# Designing a minibinder for a Streptomyces HxlR-family regulator

This site on an HxlR-family transcriptional regulator from Streptomyces posed a problem of mixed chemistry. Aliphatic side chains and tryptophans lay among acids, bases and hydroxyls, so a binder had to cover greasy surface without stranding polar groups. All structures and binding effects here were computed, not measured.

Target sequence: MKGAHVTRSRARDTNVCGVTAAIAVIDGKWKTVLLWLLESGPWRPGELRRRLPGLSEKVLTQALREMEADGLVHRVVHDELPLKTVYSLTPFGRELSEALGPVSDWGHRRLEKLAQAQSAS

Starting binder, a 63-residue minibinder: SADEQIRELSREFDRKLAVVERKQREVAGSSEEAREAVLYEKAGLILDLWSRVKAVFPADDAQ

The binder presented two helices to the site. Each candidate was built on the incumbent, the best design so far, and compared with it. Swaps came in groups, so explanations are inferences. Swapped residues are always the binder's, and their contact partners the target's.

## Asp14 to Glu, Leu39 to Gln, Ala62 to Glu

Asp14, on the first helix, formed a salt bridge with target Lys29. On the second, Leu39 lay against Thr20 and Ile23, and Ala62 made a backbone hydrogen bond to Arg51. These swaps were expected to weaken the complex greatly, and were dropped. No reliable pose emerged, leaving the cause unclear.

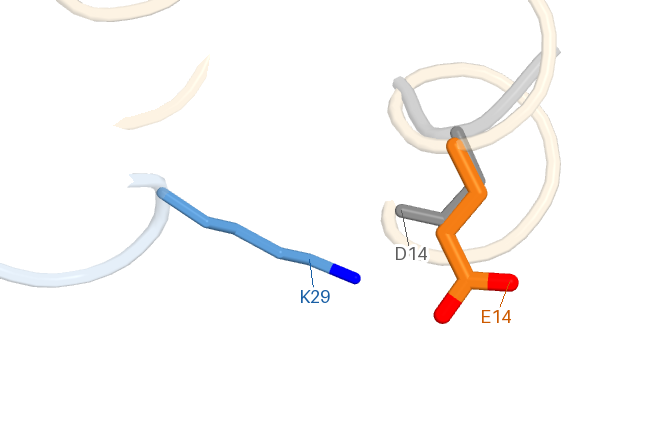
Asp14 to Glu, overlaid on the earlier pose beside target Lys29, with the old side chain gray, the new one orange and target residues blue. These views use one predicted model apiece and draw its polar contacts as dashes; only those that persist from model to model count as bonds in the text.

## Ile6 to Gln, Glu32 to Trp, Leu39 to Tyr

Ile6 rested on target Pro53 and Leu39 on Thr20 and Ile23, while Glu32 had no lasting partner. This set made predicted binding far worse. The binder could not be placed confidently; glutamine may have been a poor cover for proline's nonpolar ring.

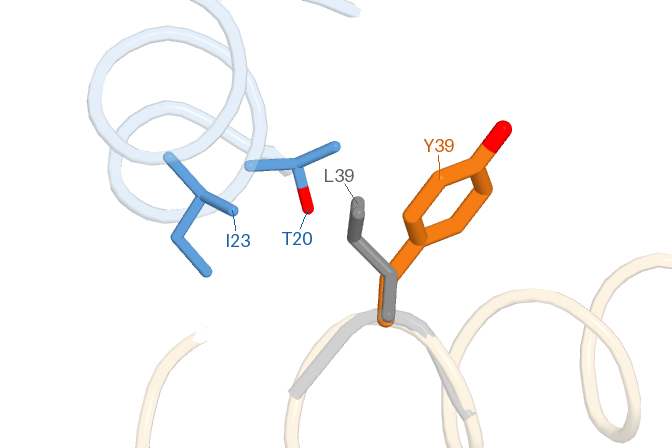
Leu39 to Tyr, overlaid on the earlier pose near target Thr20 and Ile23.

## Leu39 to Trp, Lys42 to Asn, Ile46 to Glu

Leu39 covered target Thr20 and Ile23. Lys42 and Ile46 both met Asp27, the lysine through a salt bridge. The binder ended up binding much worse in the model, with no dependable pose. Removing a positive charge and adding a negative one beside Asp27 plausibly caused repulsion.

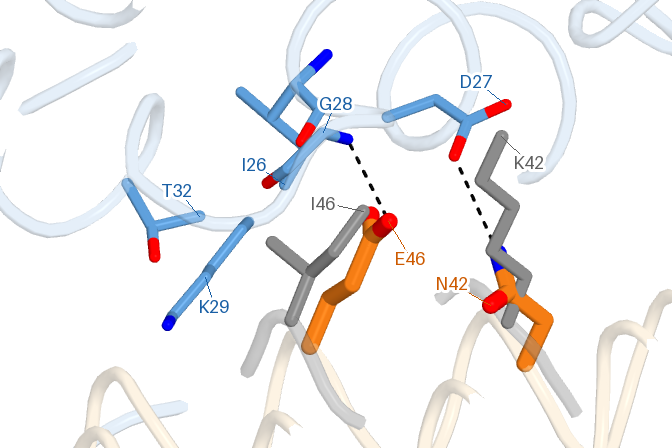
Ile46 to Glu and Lys42 to Asn, with target Ile26 through Lys29 and Thr32.

## Asp3 to Leu, Asp14 to Trp, Leu47 to Ser, Asp60 to Ile

Asp3 touched target Pro53, Asp14 paired with Lys29, and Leu47 grazed Ile26, Thr32 and Leu100. Asp60 had no steady partner. With these swaps, predicted affinity fell steeply and the pose became uncertain. Tryptophan could not replace the salt bridge, one of several possible costs.

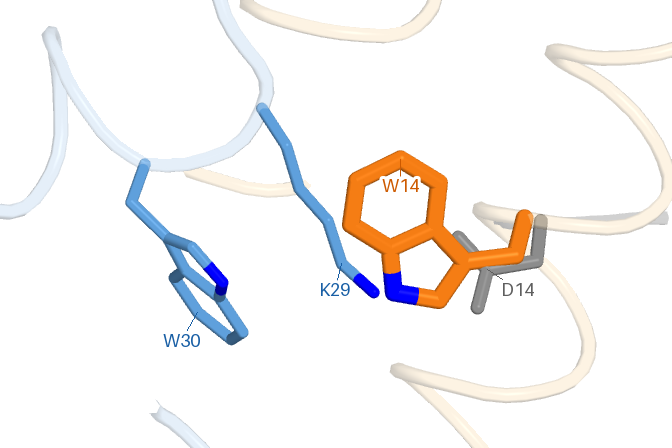
Asp14 to Trp, overlaid on the earlier pose near target Lys29 and Trp30.

## Asp3 to Val, Tyr40 to Phe, Leu49 to Ala

Asp3 met target Pro53, Tyr40 hydrogen-bonded to Thr20 and covered Ile23, and Leu49 lay against Lys29 and Trp30. The complex was expected to be far weaker. No trustworthy pose resulted, perhaps because alanine was too short to cover leucine's patch.

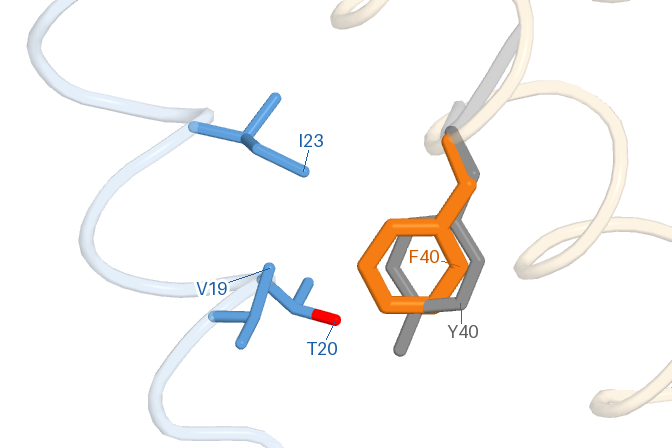
Tyr40 to Phe, overlaid on the earlier pose near target Val19, Thr20 and Ile23.

## Glu32 to Arg, Leu47 to Phe, Leu49 to Gln, Lys54 to Asp

Glu32 had no lasting contact, and Leu47 brushed target Ile26, Thr32 and Leu100. Leu49 met Lys29 and Trp30, and Lys54 lay along Trp36. This combination sharply worsened predicted binding. Its placement was unresolved, though glutamine and aspartate both offered less hydrocarbon to the target's tryptophans.

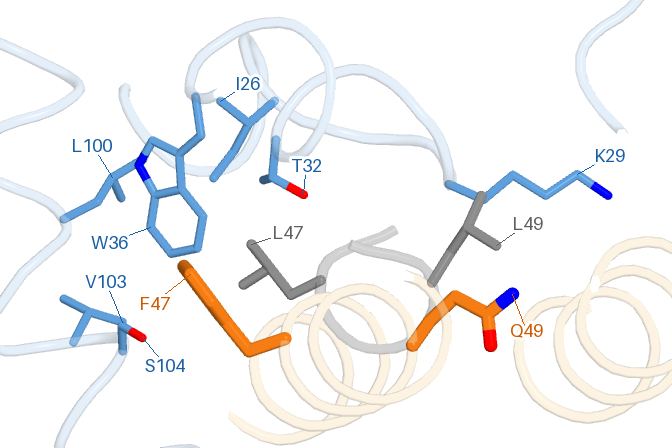
Leu47 to Phe and Leu49 to Gln, with target residues including Ile26, Lys29, Thr32 and Leu100.

## Ile6 to Met, Ile46 to Val, Lys54 to Ala, Phe57 to Ile

Ile6 touched target Pro53 and Ile46 touched Asp27. Lys54 and Phe57 shared Trp36, with Phe57 also reaching Arg51. Modelled binding ended up far worse, without a credible pose. Three side chains shrank at once, possibly leaving too little packing.

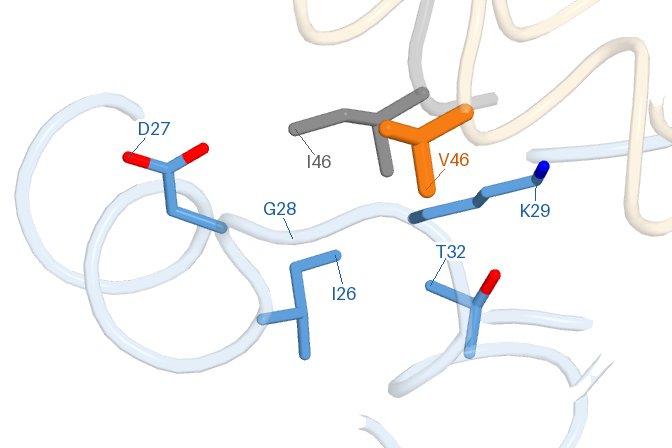
Ile46 to Val, with target Ile26 through Lys29 and Thr32.

## Tyr40 to Phe, Lys42 to Arg, Trp50 to Asn

Tyr40 met target Thr20 and Ile23, and Lys42 paired with Asp27. Trp50 hydrogen-bonded to the Thr32 backbone and lay among Thr32, Val33, Leu100, Gly101 and Ser104. Predicted affinity rose, and this candidate became the incumbent.

Phe40 lost the Thr20 hydrogen bond but stayed on Ile23, and Arg42 preserved the salt bridge. Asn50 gave up most of the packing, kept the backbone bond and added hydrogen bonds to Thr32 and Ser104. Binder Ser51 also bonded to the Ser104 backbone. This hydroxyl-lined spot may have valued polar partners over bulk.

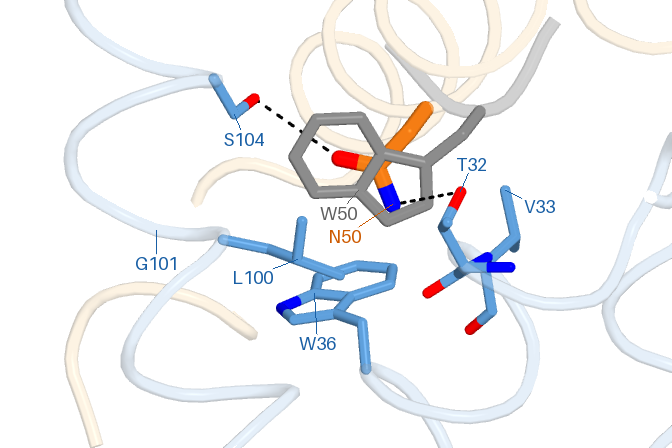
Trp50 to Asn, with target Thr32, Val33, Trp36, Leu100, Gly101 and Ser104.

## Ile6 to Val, Leu39 to Trp, Phe57 to Tyr

In the new incumbent, these residues rested on target Pro53, Ile23 and Trp36, respectively. The swaps were expected to weaken the complex, and were discarded. All three contacts survived, Trp39 also reached Ala24 and Asp27, and Tyr57 hydrogen-bonded to the Arg51 backbone. The contacts did not explain the decline.

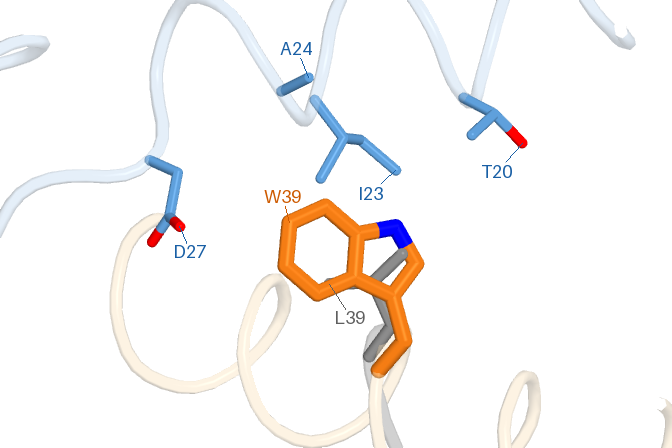
Leu39 to Trp, with target Thr20, Ile23, Ala24 and Asp27.

## Arg42 to Met, Leu49 to Ile, Asn50 to Asp

Arg42 paired with target Asp27, Leu49 covered Lys29 and Trp30, and Asn50 bonded to Thr32 and Ser104. This set made computed binding far worse and left no reliable pose. Methionine lacked the charge for Asp27, and aspartate could not donate to a backbone carbonyl; either might have mattered.

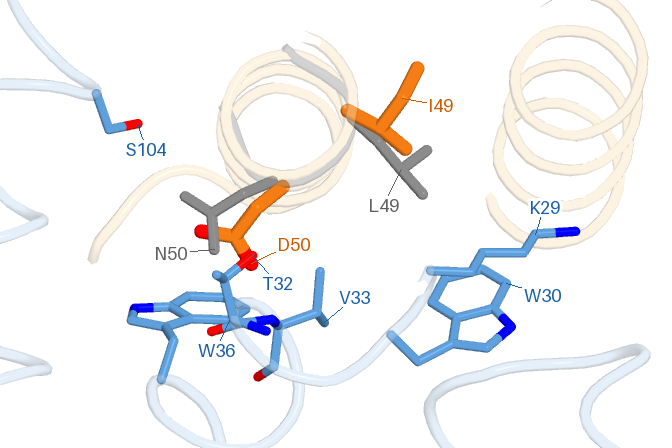
Asn50 to Asp and Leu49 to Ile, overlaid on the earlier pose near target Lys29, Trp30, Thr32 and Ser104.

## Leu39 to Arg, Ile46 to Tyr, Asn50 to Arg, Phe57 to Leu

Leu39 touched target Ile23, Ile46 met Asp27 and Gly28, Asn50 bonded to Thr32 and Ser104, and Phe57 lay on Trp36. The binder ended up with better predicted binding, and all four swaps were carried forward.

Tyr46 spread along target Ile26 through Lys29, hydrogen-bonding to Asp27 and, through its backbone, to Thr32. Arg50 lay against Thr32 and Trp36, bonded to Ser97 and the Thr32 backbone, and formed a salt bridge with Glu39. Arg39 only skimmed Ile23, while Leu57 met Trp36 and Arg51. Elsewhere, binder Leu47 settled on Leu100 and Lys54 paired with Asp105. Tyr46 and Arg50 seemed the likeliest contributors, each combining packing with polar bonds, but neither was tested alone.

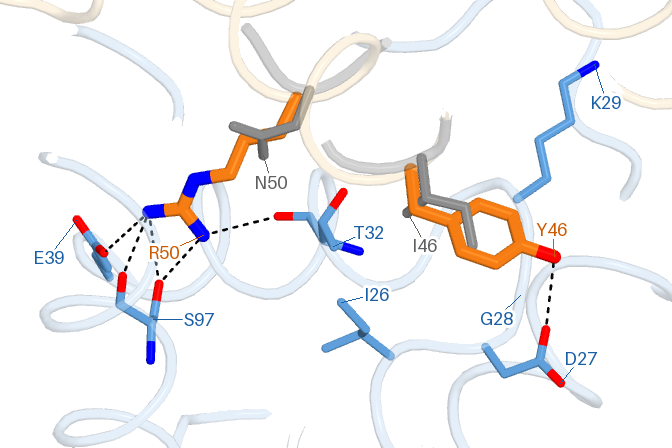
Asn50 to Arg and Ile46 to Tyr, with target Ile26 through Lys29, Thr32, Glu39 and Ser97.

## Ser10 to Glu, Arg39 to Ser, Leu49 to Tyr

Ser10 hydrogen-bonded to target Lys29 and touched Trp30, Arg39 grazed Ile23, and Leu49 met Lys29, Trp30 and Val33. With these swaps, computed affinity dropped sharply. No convincing pose remained; two larger side chains may have crowded Lys29 and Trp30.

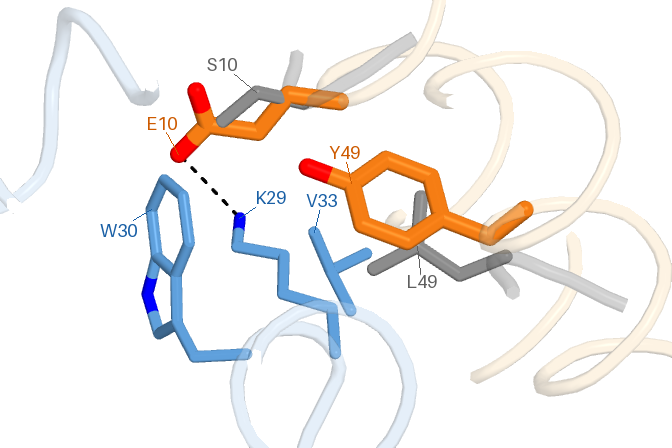
Leu49 to Tyr and Ser10 to Glu, with target Lys29, Trp30 and Val33.

## Ile6 to Trp, Arg50 to His, Ser51 to Arg, Lys54 to Tyr

Ile6 touched target Pro53, and Arg50 linked Thr32, Trp36, Glu39 and Ser97. Ser51 met Ser104, Asp105 and His108, while Lys54 spanned Trp36 and Asp105. A much weaker complex was expected, and no pose was dependable. Histidine and tyrosine probably could not replace the two salt bridges.

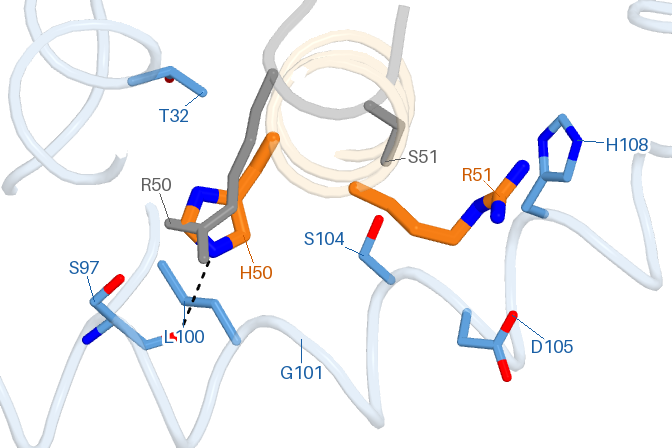
Arg50 to His and Ser51 to Arg, with target residues including Thr32, Ser97, Asp105 and His108.

## Leu47 to Tyr, Ser51 to Tyr, Leu57 to Gln

Leu47 lay against target Ile26, Leu100 and Ser104, Ser51 against Ser104, Asp105 and His108, and Leu57 against Trp36 and Arg51. This trio greatly worsened predicted binding. The pose was uncertain, but two tyrosines may have been too bulky for the facing target helix.

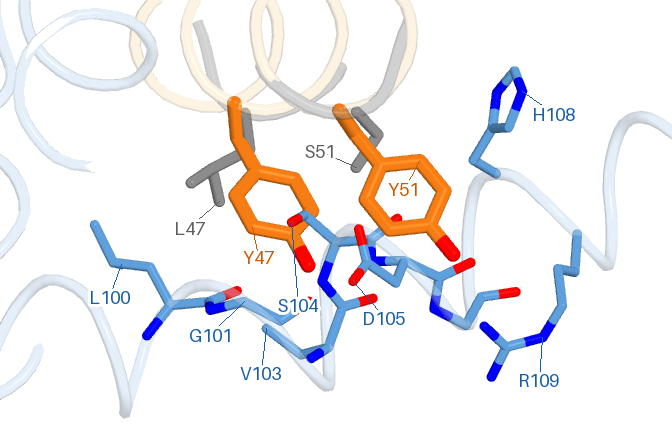
Leu47 to Tyr and Ser51 to Tyr, overlaid on the earlier pose near target Leu100, Ser104, Asp105 and His108.

## Asp3 to Glu, Ser10 to Gln, Lys54 to Met

Asp3 touched target Pro53, Ser10 met Lys29 and Trp30, and Lys54 spanned Trp36 and Asp105. Modelled binding ended up far worse. All three replacements kept their packing, but Gln10 lost the Lys29 hydrogen bond and Met54 the Asp105 salt bridge. Binder Tyr46 also slipped off Ile26, and Ser51 off His108. Packing apparently could not substitute for the polar links.

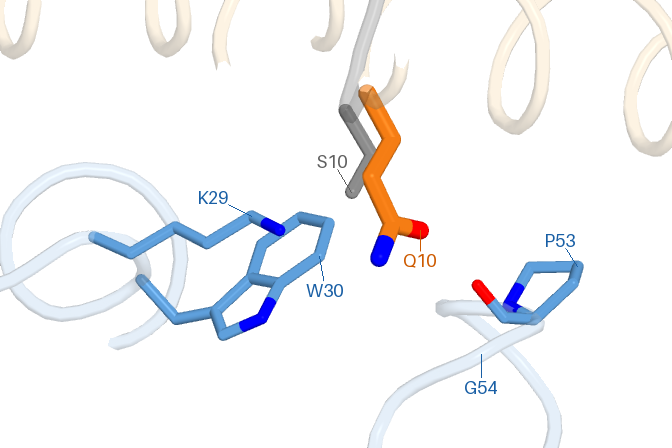
Ser10 to Gln, with target Lys29, Trp30, Pro53 and Gly54.

## Phe13 to Tyr, Arg50 to Tyr, Arg52 to Asp

Phe13 lay on target Lys29, Arg50 linked Thr32, Trp36, Glu39 and Ser97, and Arg52 touched His108. Predicted affinity fell, so the incumbent stayed. Tyr13 and Asp52 had no steady partners. Tyr50 touched Thr32, Trp36 and Ser104 without arginine's hydrogen bonds or salt bridge, losses that probably outweighed new contacts along the binder's first helix.

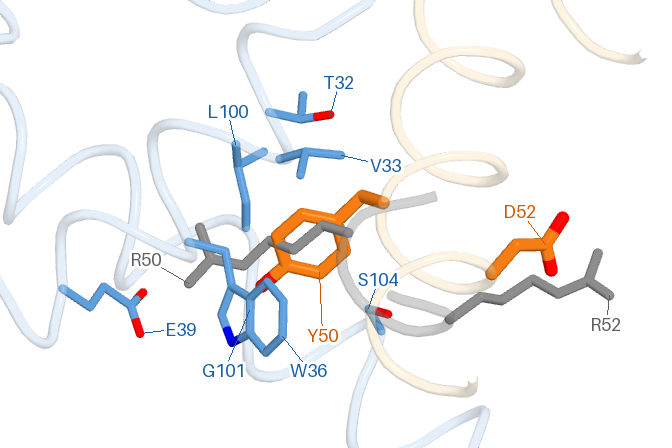
Arg50 to Tyr and Arg52 to Asp, with target residues including Thr32, Trp36, Glu39 and Ser104.

## Lys16 to Leu, Glu33 to Ala, Pro58 to Glu

None of these residues touched the target consistently. The swaps were expected to strengthen the complex, and all were kept. Glu58 now lay against target Trp36, while Leu16 and Ala33 stayed off the interface. The added contact may have helped, as might a steadier second helix without proline.

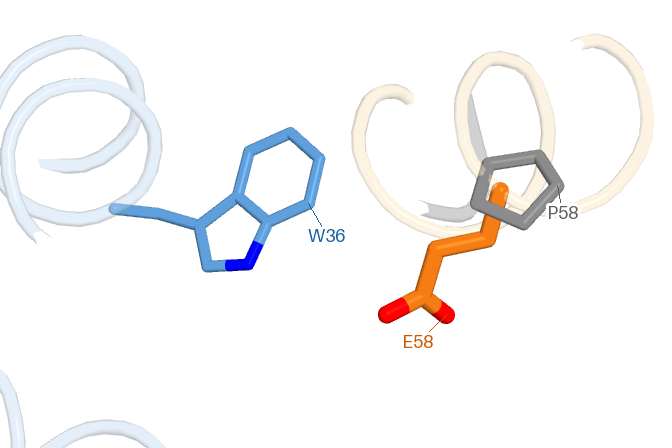
Pro58 to Glu, with target Trp36.

## Phe13 to Gln, Arg52 to Leu, Val53 to Trp

Phe13 rested on target Lys29, Arg52 brushed His108 and Leu111, and Val53 met Val33. This set made computed binding far worse and was discarded. Gln13 stayed on Lys29, binder Leu52 found no partner, and Trp53 reached target Trp30, Val33 and Leu52. Binder Asp3 and Arg7 left Pro53, and Ser10 lost its Lys29 bond, suggesting that the indole displaced the first helix.

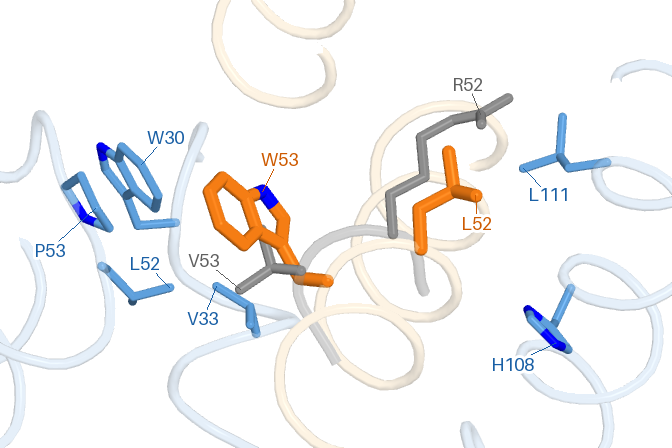
Val53 to Trp and Arg52 to Leu, with target Trp30, Val33, Leu52, Pro53, His108 and Leu111.

## The resulting design

The best design was the candidate that introduced Leu16, Ala33 and Glu58. It also retained Arg39, Phe40, Arg42, Tyr46, Arg50 and Leu57. Its predicted binding was far better than the start's, with a confidently modelled interface.

Final sequence: SADEQIRELSREFDRLLAVVERKQREVAGSSEAAREAVRFERAGLYLDLRSRVKAVLEADDAQ

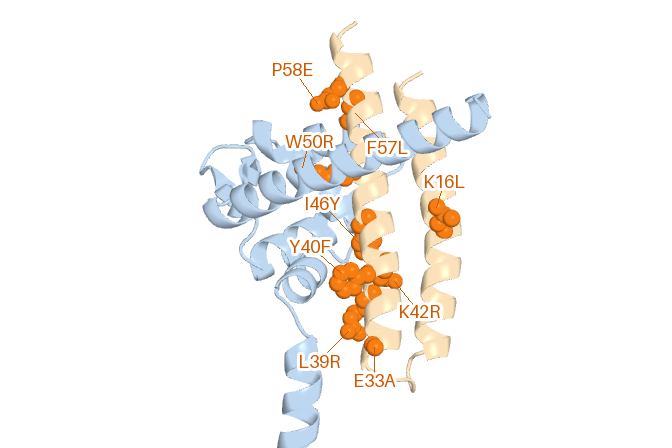
The final complex, with the target pale blue, the binder pale orange and side chains differing from the start as orange spheres.

## What the predictions favored

The binder's second helix carried most of the interface, and the predictions favored side chains there that both packed and bonded. These were Tyr46 along the target's Asp27 loop and Arg50 reaching target Thr32, Glu39 and Ser97, supported by a positive charge at binder position 42 for Asp27.

Nonpolar cover came from binder Phe40 on target Val19 and Ile23, Leu47 on Ile26 and Leu100, and Leu49 and Val53 around Val33. Binder Lys54, Leu57 and Glu58 surrounded target Trp36. On the first helix, Ile6 covered target Pro53, while Ser10, Phe13 and Asp14 held Lys29.

The predictions disfavored sets that removed salt bridges, put acids at binder positions 46 or 50, or enlarged positions 10, 47, 51 or 53. Every candidate that replaced binder Leu49 or Lys54 also fared far worse. Because no swap was tested alone, these preferences applied to combinations and remained tentative for any single position.